# Editing a minibinder against a Thermoproteaceae nucleotidyl transferase domain protein

The target was a polymerase nucleotidyl transferase domain-containing protein from Thermoproteaceae, possibly just one domain of it.

Target sequence: MSREFIELLKRKAEERERIIKNLDDYLMRIKEAARELDPKARVVLFGSFARGNPRPDSDIDILVITDAWRKAEMIVHISERVGGVGIFEIHVATTEEYENWYMQFIDAYREV

Starting binder, 64 residues: KLSEKTKRYLKKLIEERKELIEIGKRIPKDFSPEEKEEHKYLVNKLNRKYVRRVFNIIELALKQ

Predicted starting complex, target first:
């Protein structure tokens, strides 16, 4: 029996449940982490969680809007502070990219 | 090109993925064919999430 895999799945499920149960707190933590690098950063929840119809395995879609910081470093910084690998799907965009691209495709969102 | 913080985080993700793959190779012998396929599916799904995060970070770093 793959007890190790069952335990891994349990840990991932518990992490996901904790994040979803405390989603507003985690969203604020993401924004705080982003603003440590860029005080003007904005954070937007979008996708199925913003629509209110997530599936059991849906990612939590997060857009970080920043004009002042390197996108890769922003993702890494946020991820180290809040965890959630495989649970959060973190996107980073400039203000221009958000207004010109993301706004056209986002049907439901909540700015944090 | 890559900051030390980014390299460290990527290394952590790669090691976690490596552990997942090793755990995933150990499919219980008493699993039915359906259970074996579900096991492989779940391992691959988690693997893709790690690969996706690593690729996104690398791709963004190369564009900076």
């Amino acid at each position: 029996m793959s007890r190790e895999f069952i335990e891994l799945l349990k840990r991932k499920a518990e992490e996901r449940e904790r994040i979803i149960k405390n989603l507003d707190d985690y969203l604020m933590r993401i924004k705080e982490a982003a603003r440590e690098l860029d005080p003007k950063a904005r954070v937007v929840l979008f996708g199925s969680f913003a629509r209110g119809n997530p599936r059991p395995d849906s990612d939590i879609d997060i857009l970080v809007i920043t004009d002042a910081w390197r996108k890769a470093e922003m993702i890494v910084h946020i991820s180290e502070r809040v965890g959630g690998v495989g649970i959060f799907e973190i996107h980073v965009a400039t203000t221009e990219e958000y207004e010109n691209w993301y706004m056209q495709f986002i049907d439901a969102y909540r700015e944090v | 090109k890559l900051s030390e913080k980014t390299k460290r985080y990527l290394k952590k993700l790669i090691e976690e993925r490596k552990e997942l793959i090793e755990i995933g190779k150990r499919i219980p012998k008493d699993f039915s064919p359906e259970e074996k396929e579900e096991h492989k599916y779940l391992v691959n799904k988690l693997n893709r999430k790690y690969v996706r995060r690593v690729f996104n970070i690398i791709e963004l770093a190369l564009k900076q």

The site included the target's N-terminus and adjoining helix (M1 to K12), another helical stretch (K71 to E80), an acidic loop (D57, D59), and a loop and strand (V85 to E89). The binder lay against it with two helices. Every structure and binding outcome here was computed, and nothing was measured.

Each mutant was compared with the parent sequence, the best design at that point. Residues belong to the binder unless marked as the target's.

## 1. R53K

In helix 2, R53 hydrogen-bonded to target S79 and the backbone of target F88. Lysine was predicted to improve binding, and the mutant became the parent sequence. K53 kept only the bond to S79, and L60 lost contact with target I75, so the contacts did not explain the gain.

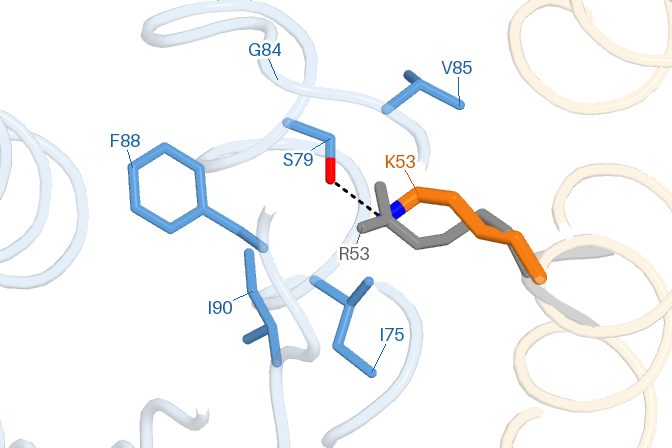
R53K near target S79, V85 and F88, with the old side chain gray, the new one orange and target residues blue. Throughout, dashed lines are the polar contacts of just the one model drawn; the discussion ignores those that don't recur across predictions.

## 2. T6I, K7I, N47S, R48K

T6 in helix 1 hydrogen-bonded to target E73 and touched target V76. Neighboring K7, and N47 and R48 in helix 2, had no stable target contacts. Together the edits were predicted to be harmless, but were not kept. I6 rested against target A72 and E73, perhaps replacing the hydrogen bond with packing, while the other three stayed uninvolved.

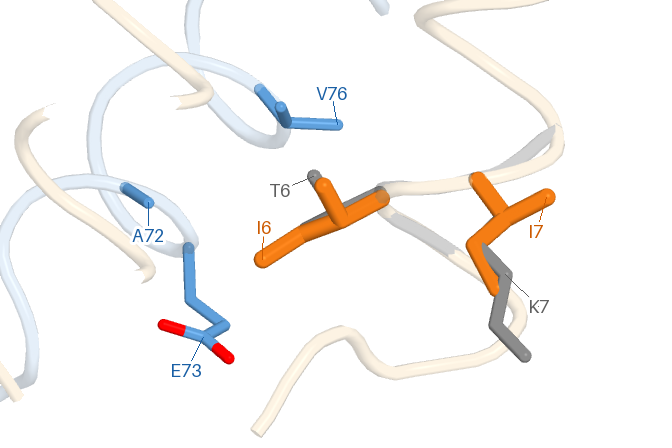
T6I and K7I, with target A72, E73 and V76.

## 3. K5A

K5 in helix 1 touched target V76, hydrogen-bonded to target H77 and formed a salt bridge with target E80. By the score, the mutant was level with the parent sequence, which stood. A5 only grazed V76, and P28 picked up target M1. The lysine's polar contacts apparently added little, possibly because water competed for them.

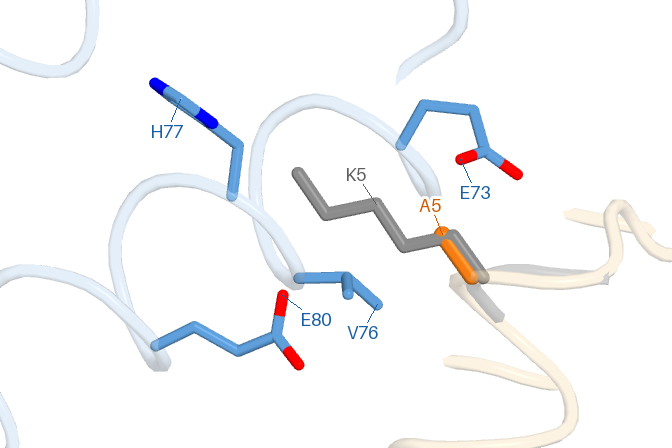
K5A beside target V76, H77 and E80.

## 4. Y50R

Y50 in helix 2 lay against target V85. The arginine mutant was expected to be a weaker binder and was dropped. R50 sat close to target K12, and L13 lost its contact with V85. Repulsion between positive charges and reduced nonpolar packing were the likely causes.

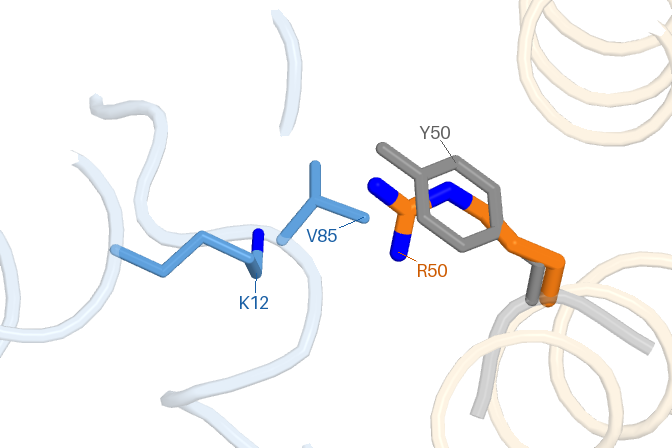
Y50R with target K12 and V85.

## 5. R26V

R26, in the loop between the helices, touched target M1 in the parent sequence. Valine left predicted binding about the same and was not adopted. V26 also touched M1, suggesting that a short nonpolar side chain sufficed for this contact.

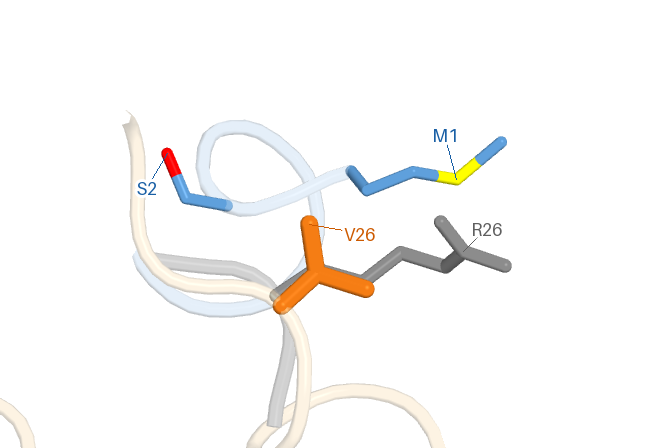
R26V near target M1 and S2.

## 6. V43W

V43 in helix 2 contacted target F5. The edit was predicted to be harmless, and the parent sequence stayed. W43 still met F5, while K45 gained packing with target D57 and L46 with target L8. There seemed to be room for a large ring but no reward for it.

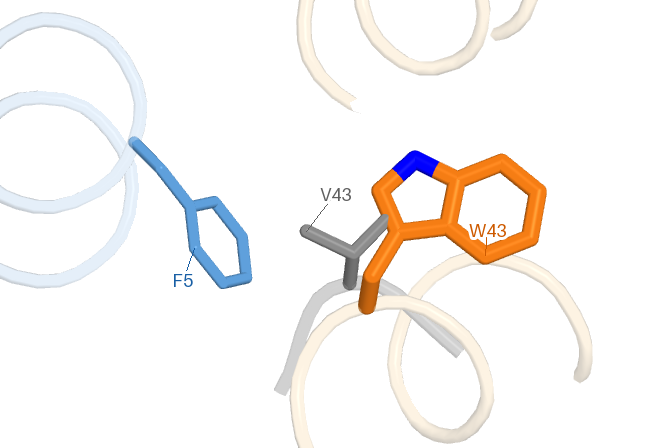
V43W beside target F5.

## 7. Y9I

Y9 in helix 1 lay across target V76, S79 and E80. Isoleucine was predicted to impair binding and was discarded. I9 touched the same residues, but K5, Y50 and K53 lost their links to target E80, V85 and S79, respectively. Meanwhile E19 paired with target R11, and L20 and I23 reached target L8. Removing the ring may have shifted the binder into a less favorable position.

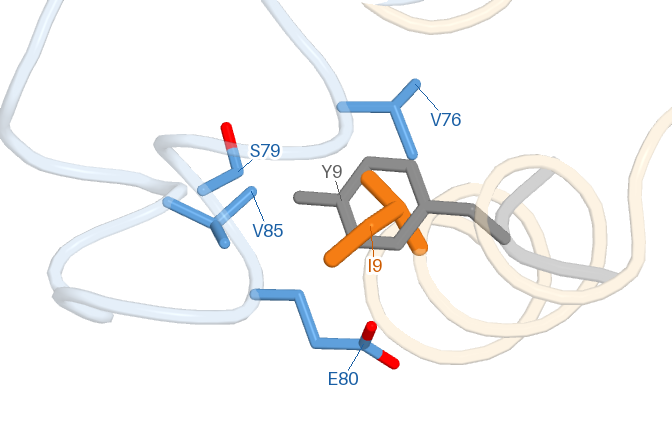
Y9I with target V76, S79, E80 and V85.

## 8. K45Q

K45 in helix 2 formed a salt bridge with target D57. The mutant was expected to bind about as well as the parent sequence and was not kept. Q45 scarcely reached D57, and P28 gained contact with target M1. This charge pair appeared dispensable.

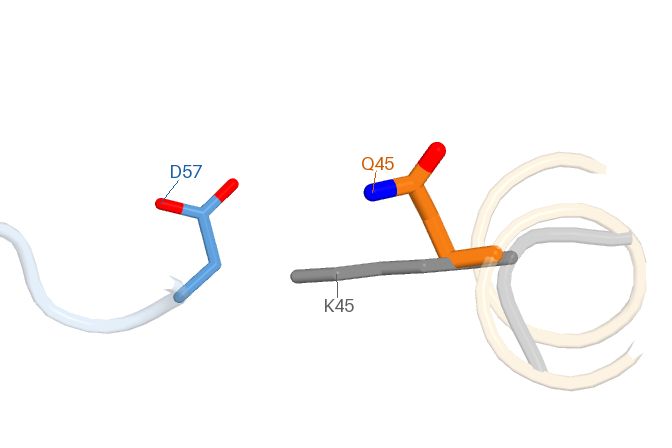
K45Q near target D57.

## 9. K1N, F31D

The terminal K1 brushed target R70, and F31 in the connecting loop had no persistent partner on the target. This mutant was superior by the score, and both edits were carried forward. N1 still only brushed R70, whereas D31 hydrogen-bonded to the backbone of target M1, which P28 now touched too. Better anchoring of the target's N-terminus was a plausible reason, although neither edit was tested alone.

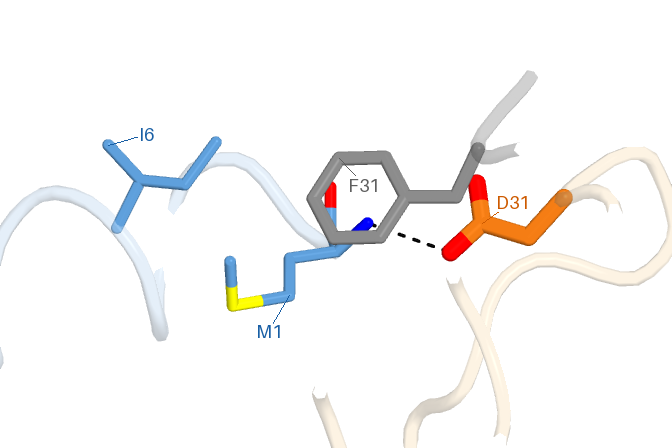
F31D with target M1 and I6.

## 10. K5A, T6I, H39Q, Y41S

K5 contacted target V76, H77 and E80, and T6 contacted target E73 and V76. In helix 2, H39 touched target M1 and F5, while Y41 made no lasting contact. The combination was predicted to be helpful and became the parent sequence.

Q39 preserved the histidine's packing and added a hydrogen bond to the backbone of target S2. A5 grazed V76 and E80, I6 leaned on E73, and S41 remained free. Elsewhere, R8 paired with E80, E38 met M1, and K53 bonded to the backbone of target V85. Y9, L13 and L46 lost packing with target E80, V85 and F5, respectively. The new backbone bonds may have helped, but no single edit could be credited.

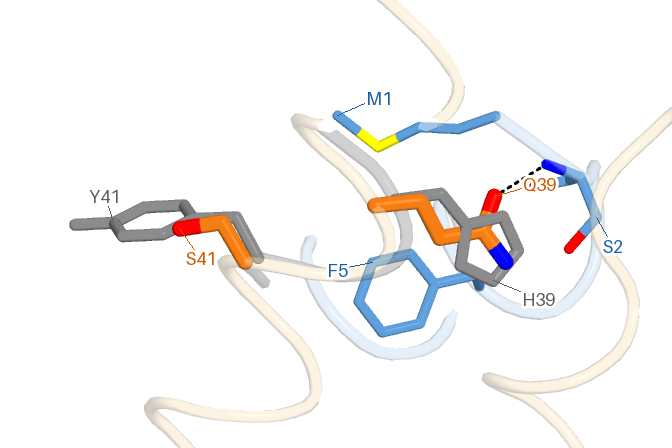
H39Q and Y41S, with target M1, S2 and F5.

## 11. R8F, E38D

R8 in helix 1 formed a salt bridge with target E80, and E38 in helix 2 touched target M1. The pair of edits was predicted to be harmful and was rejected. F8 hardly touched E80, the shorter D38 lost M1, and K53 lost its bond to target V85. Y9 and binder K12 gained contacts around target S79 and E80, apparently too little to compensate. Either edit could have been responsible.

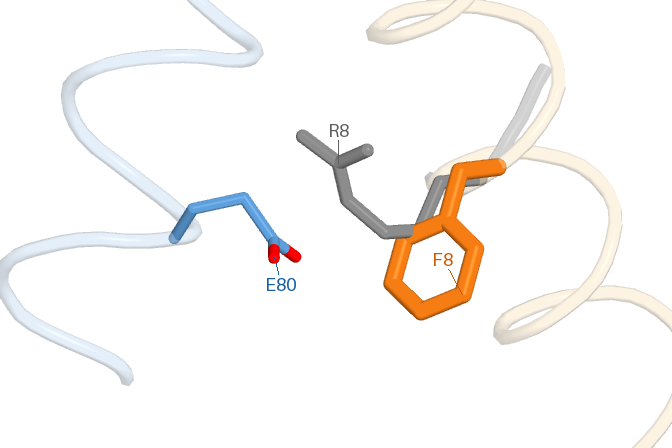
R8F beside target E80.

## 12. I23K, Q39T

I23 in helix 1 rested on target E4 and F5, while Q39 engaged target M1, S2 and F5. The mutant was inferior by the score and was set aside. K23 kept its packing and reached target L8, but brought a positive charge near target R11. T39 retained only F5. L20 gained contact with F5, but L46 lost target K12 and K53 lost target V85. Repulsion and a looser hold on the N-terminus may both have contributed.

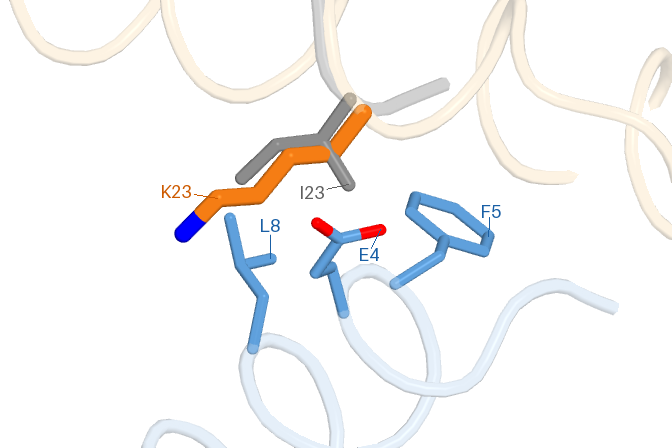
I23K with target E4, F5 and L8.

## 13. A5L, I23H

A5 lightly touched target V76 and E80, and I23 contacted target E4 and F5. These edits were expected to give a weaker binder, so the parent sequence stood. L5 settled against V76, H23 kept both partners, and I6, Y9 and E19 gained contacts. The contacts did not explain the decline, though the more polar histidine may have suited F5 less well.

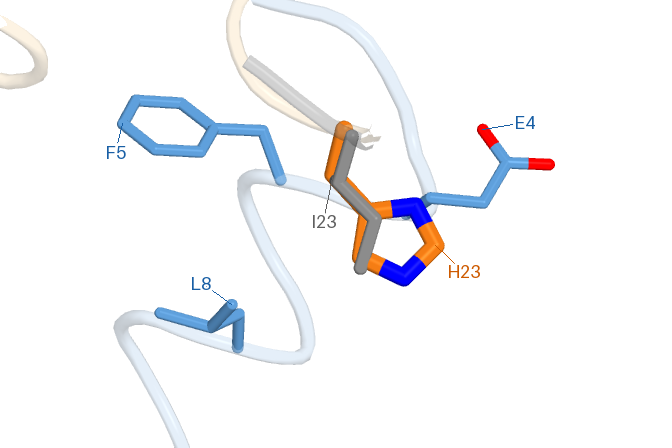
I23H near target E4, F5 and L8.

## 14. K53R, L60F

By now K53 bonded to the backbones of target V85 and F88 and paired with target E89. L60 in helix 2 touched target K71 and A72. The edits were predicted to impair binding and were not kept. R53 paired with target D59 and E89 and touched target G86, but lacked the backbone bonds, and K49 lost its own bond to G86. F60 added target I75. The lost backbone bonds were a possible cause, and mutant 1 also favored lysine, but L60F could not be excluded.

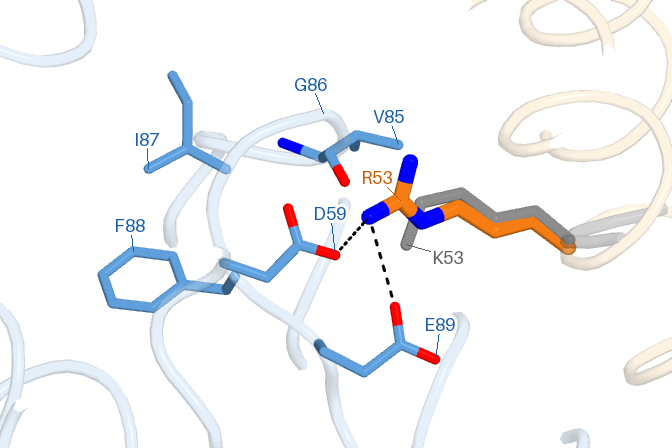
K53R among target D59, V85, G86, F88 and E89.

## 15. K12L, Q39T

Binder K12 in helix 1 had no stable target contact, while Q39 touched target M1 and F5 and bonded to target S2. This mutant was expected to be a far weaker binder and was discarded. L12 found no partner, T39 again kept only F5, and L42 lost M1, although E16 paired with target K12. Both mutants containing Q39T declined, which suggested that threonine was too short to hold the N-terminus, but the edit was never isolated.

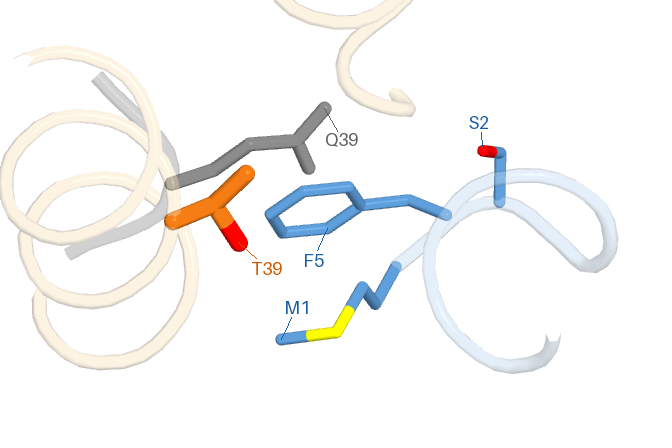
Q39T with target M1, S2 and F5.

## 16. L20V

L20 in helix 1 made glancing contact with target F5 and L8. Valine was predicted to be harmless and was not adopted. V20 sat against L8, and this modest contact seemed to accept either aliphatic residue.

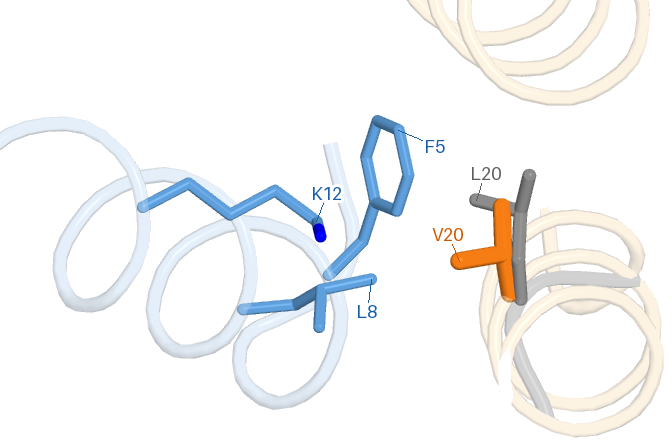
L20V near target F5, L8 and K12.

## The final design and what the target favored

Mutant 10 was the best overall, carrying K1N, K5A, T6I, F31D, H39Q, Y41S and R53K. It was far superior to the start by the score, and its interface was predicted with confidence.

Final sequence: NLSEAIKRYLKKLIEERKELIEIGKRIPKDDSPEEKEEQKSLVNKLNRKYVRKVFNIIELALKQ

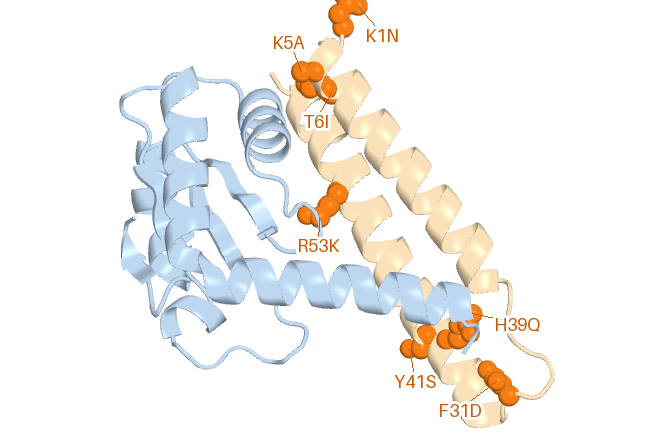
The final complex, with the target pale blue, the binder pale orange and side chains that differ from the start as orange spheres.

The predictions favored a binder that combined nonpolar packing with hydrogen bonds to the target's backbone. I23, L42 and V43 covered target F5, while polar D31 and Q39 bonded to the backbone of target M1 and S2. Lysines at 49 and 53 reached the backbone from target V85 to F88 and matched the acidic target D59 and E89. An aromatic Y9, together with aliphatic I57 and L60, covered the target's other helix.

The predictions disfavored isoleucine in place of Y9, and arginine in place of Y50 near target K12. Less certainly, since the edits came in pairs, they disfavored polar or positive residues at 23, threonine at 39, and replacing R8 and E38. The salt bridges from positions 5 and 45 appeared optional, and extra bulk at 43 brought no predicted gain.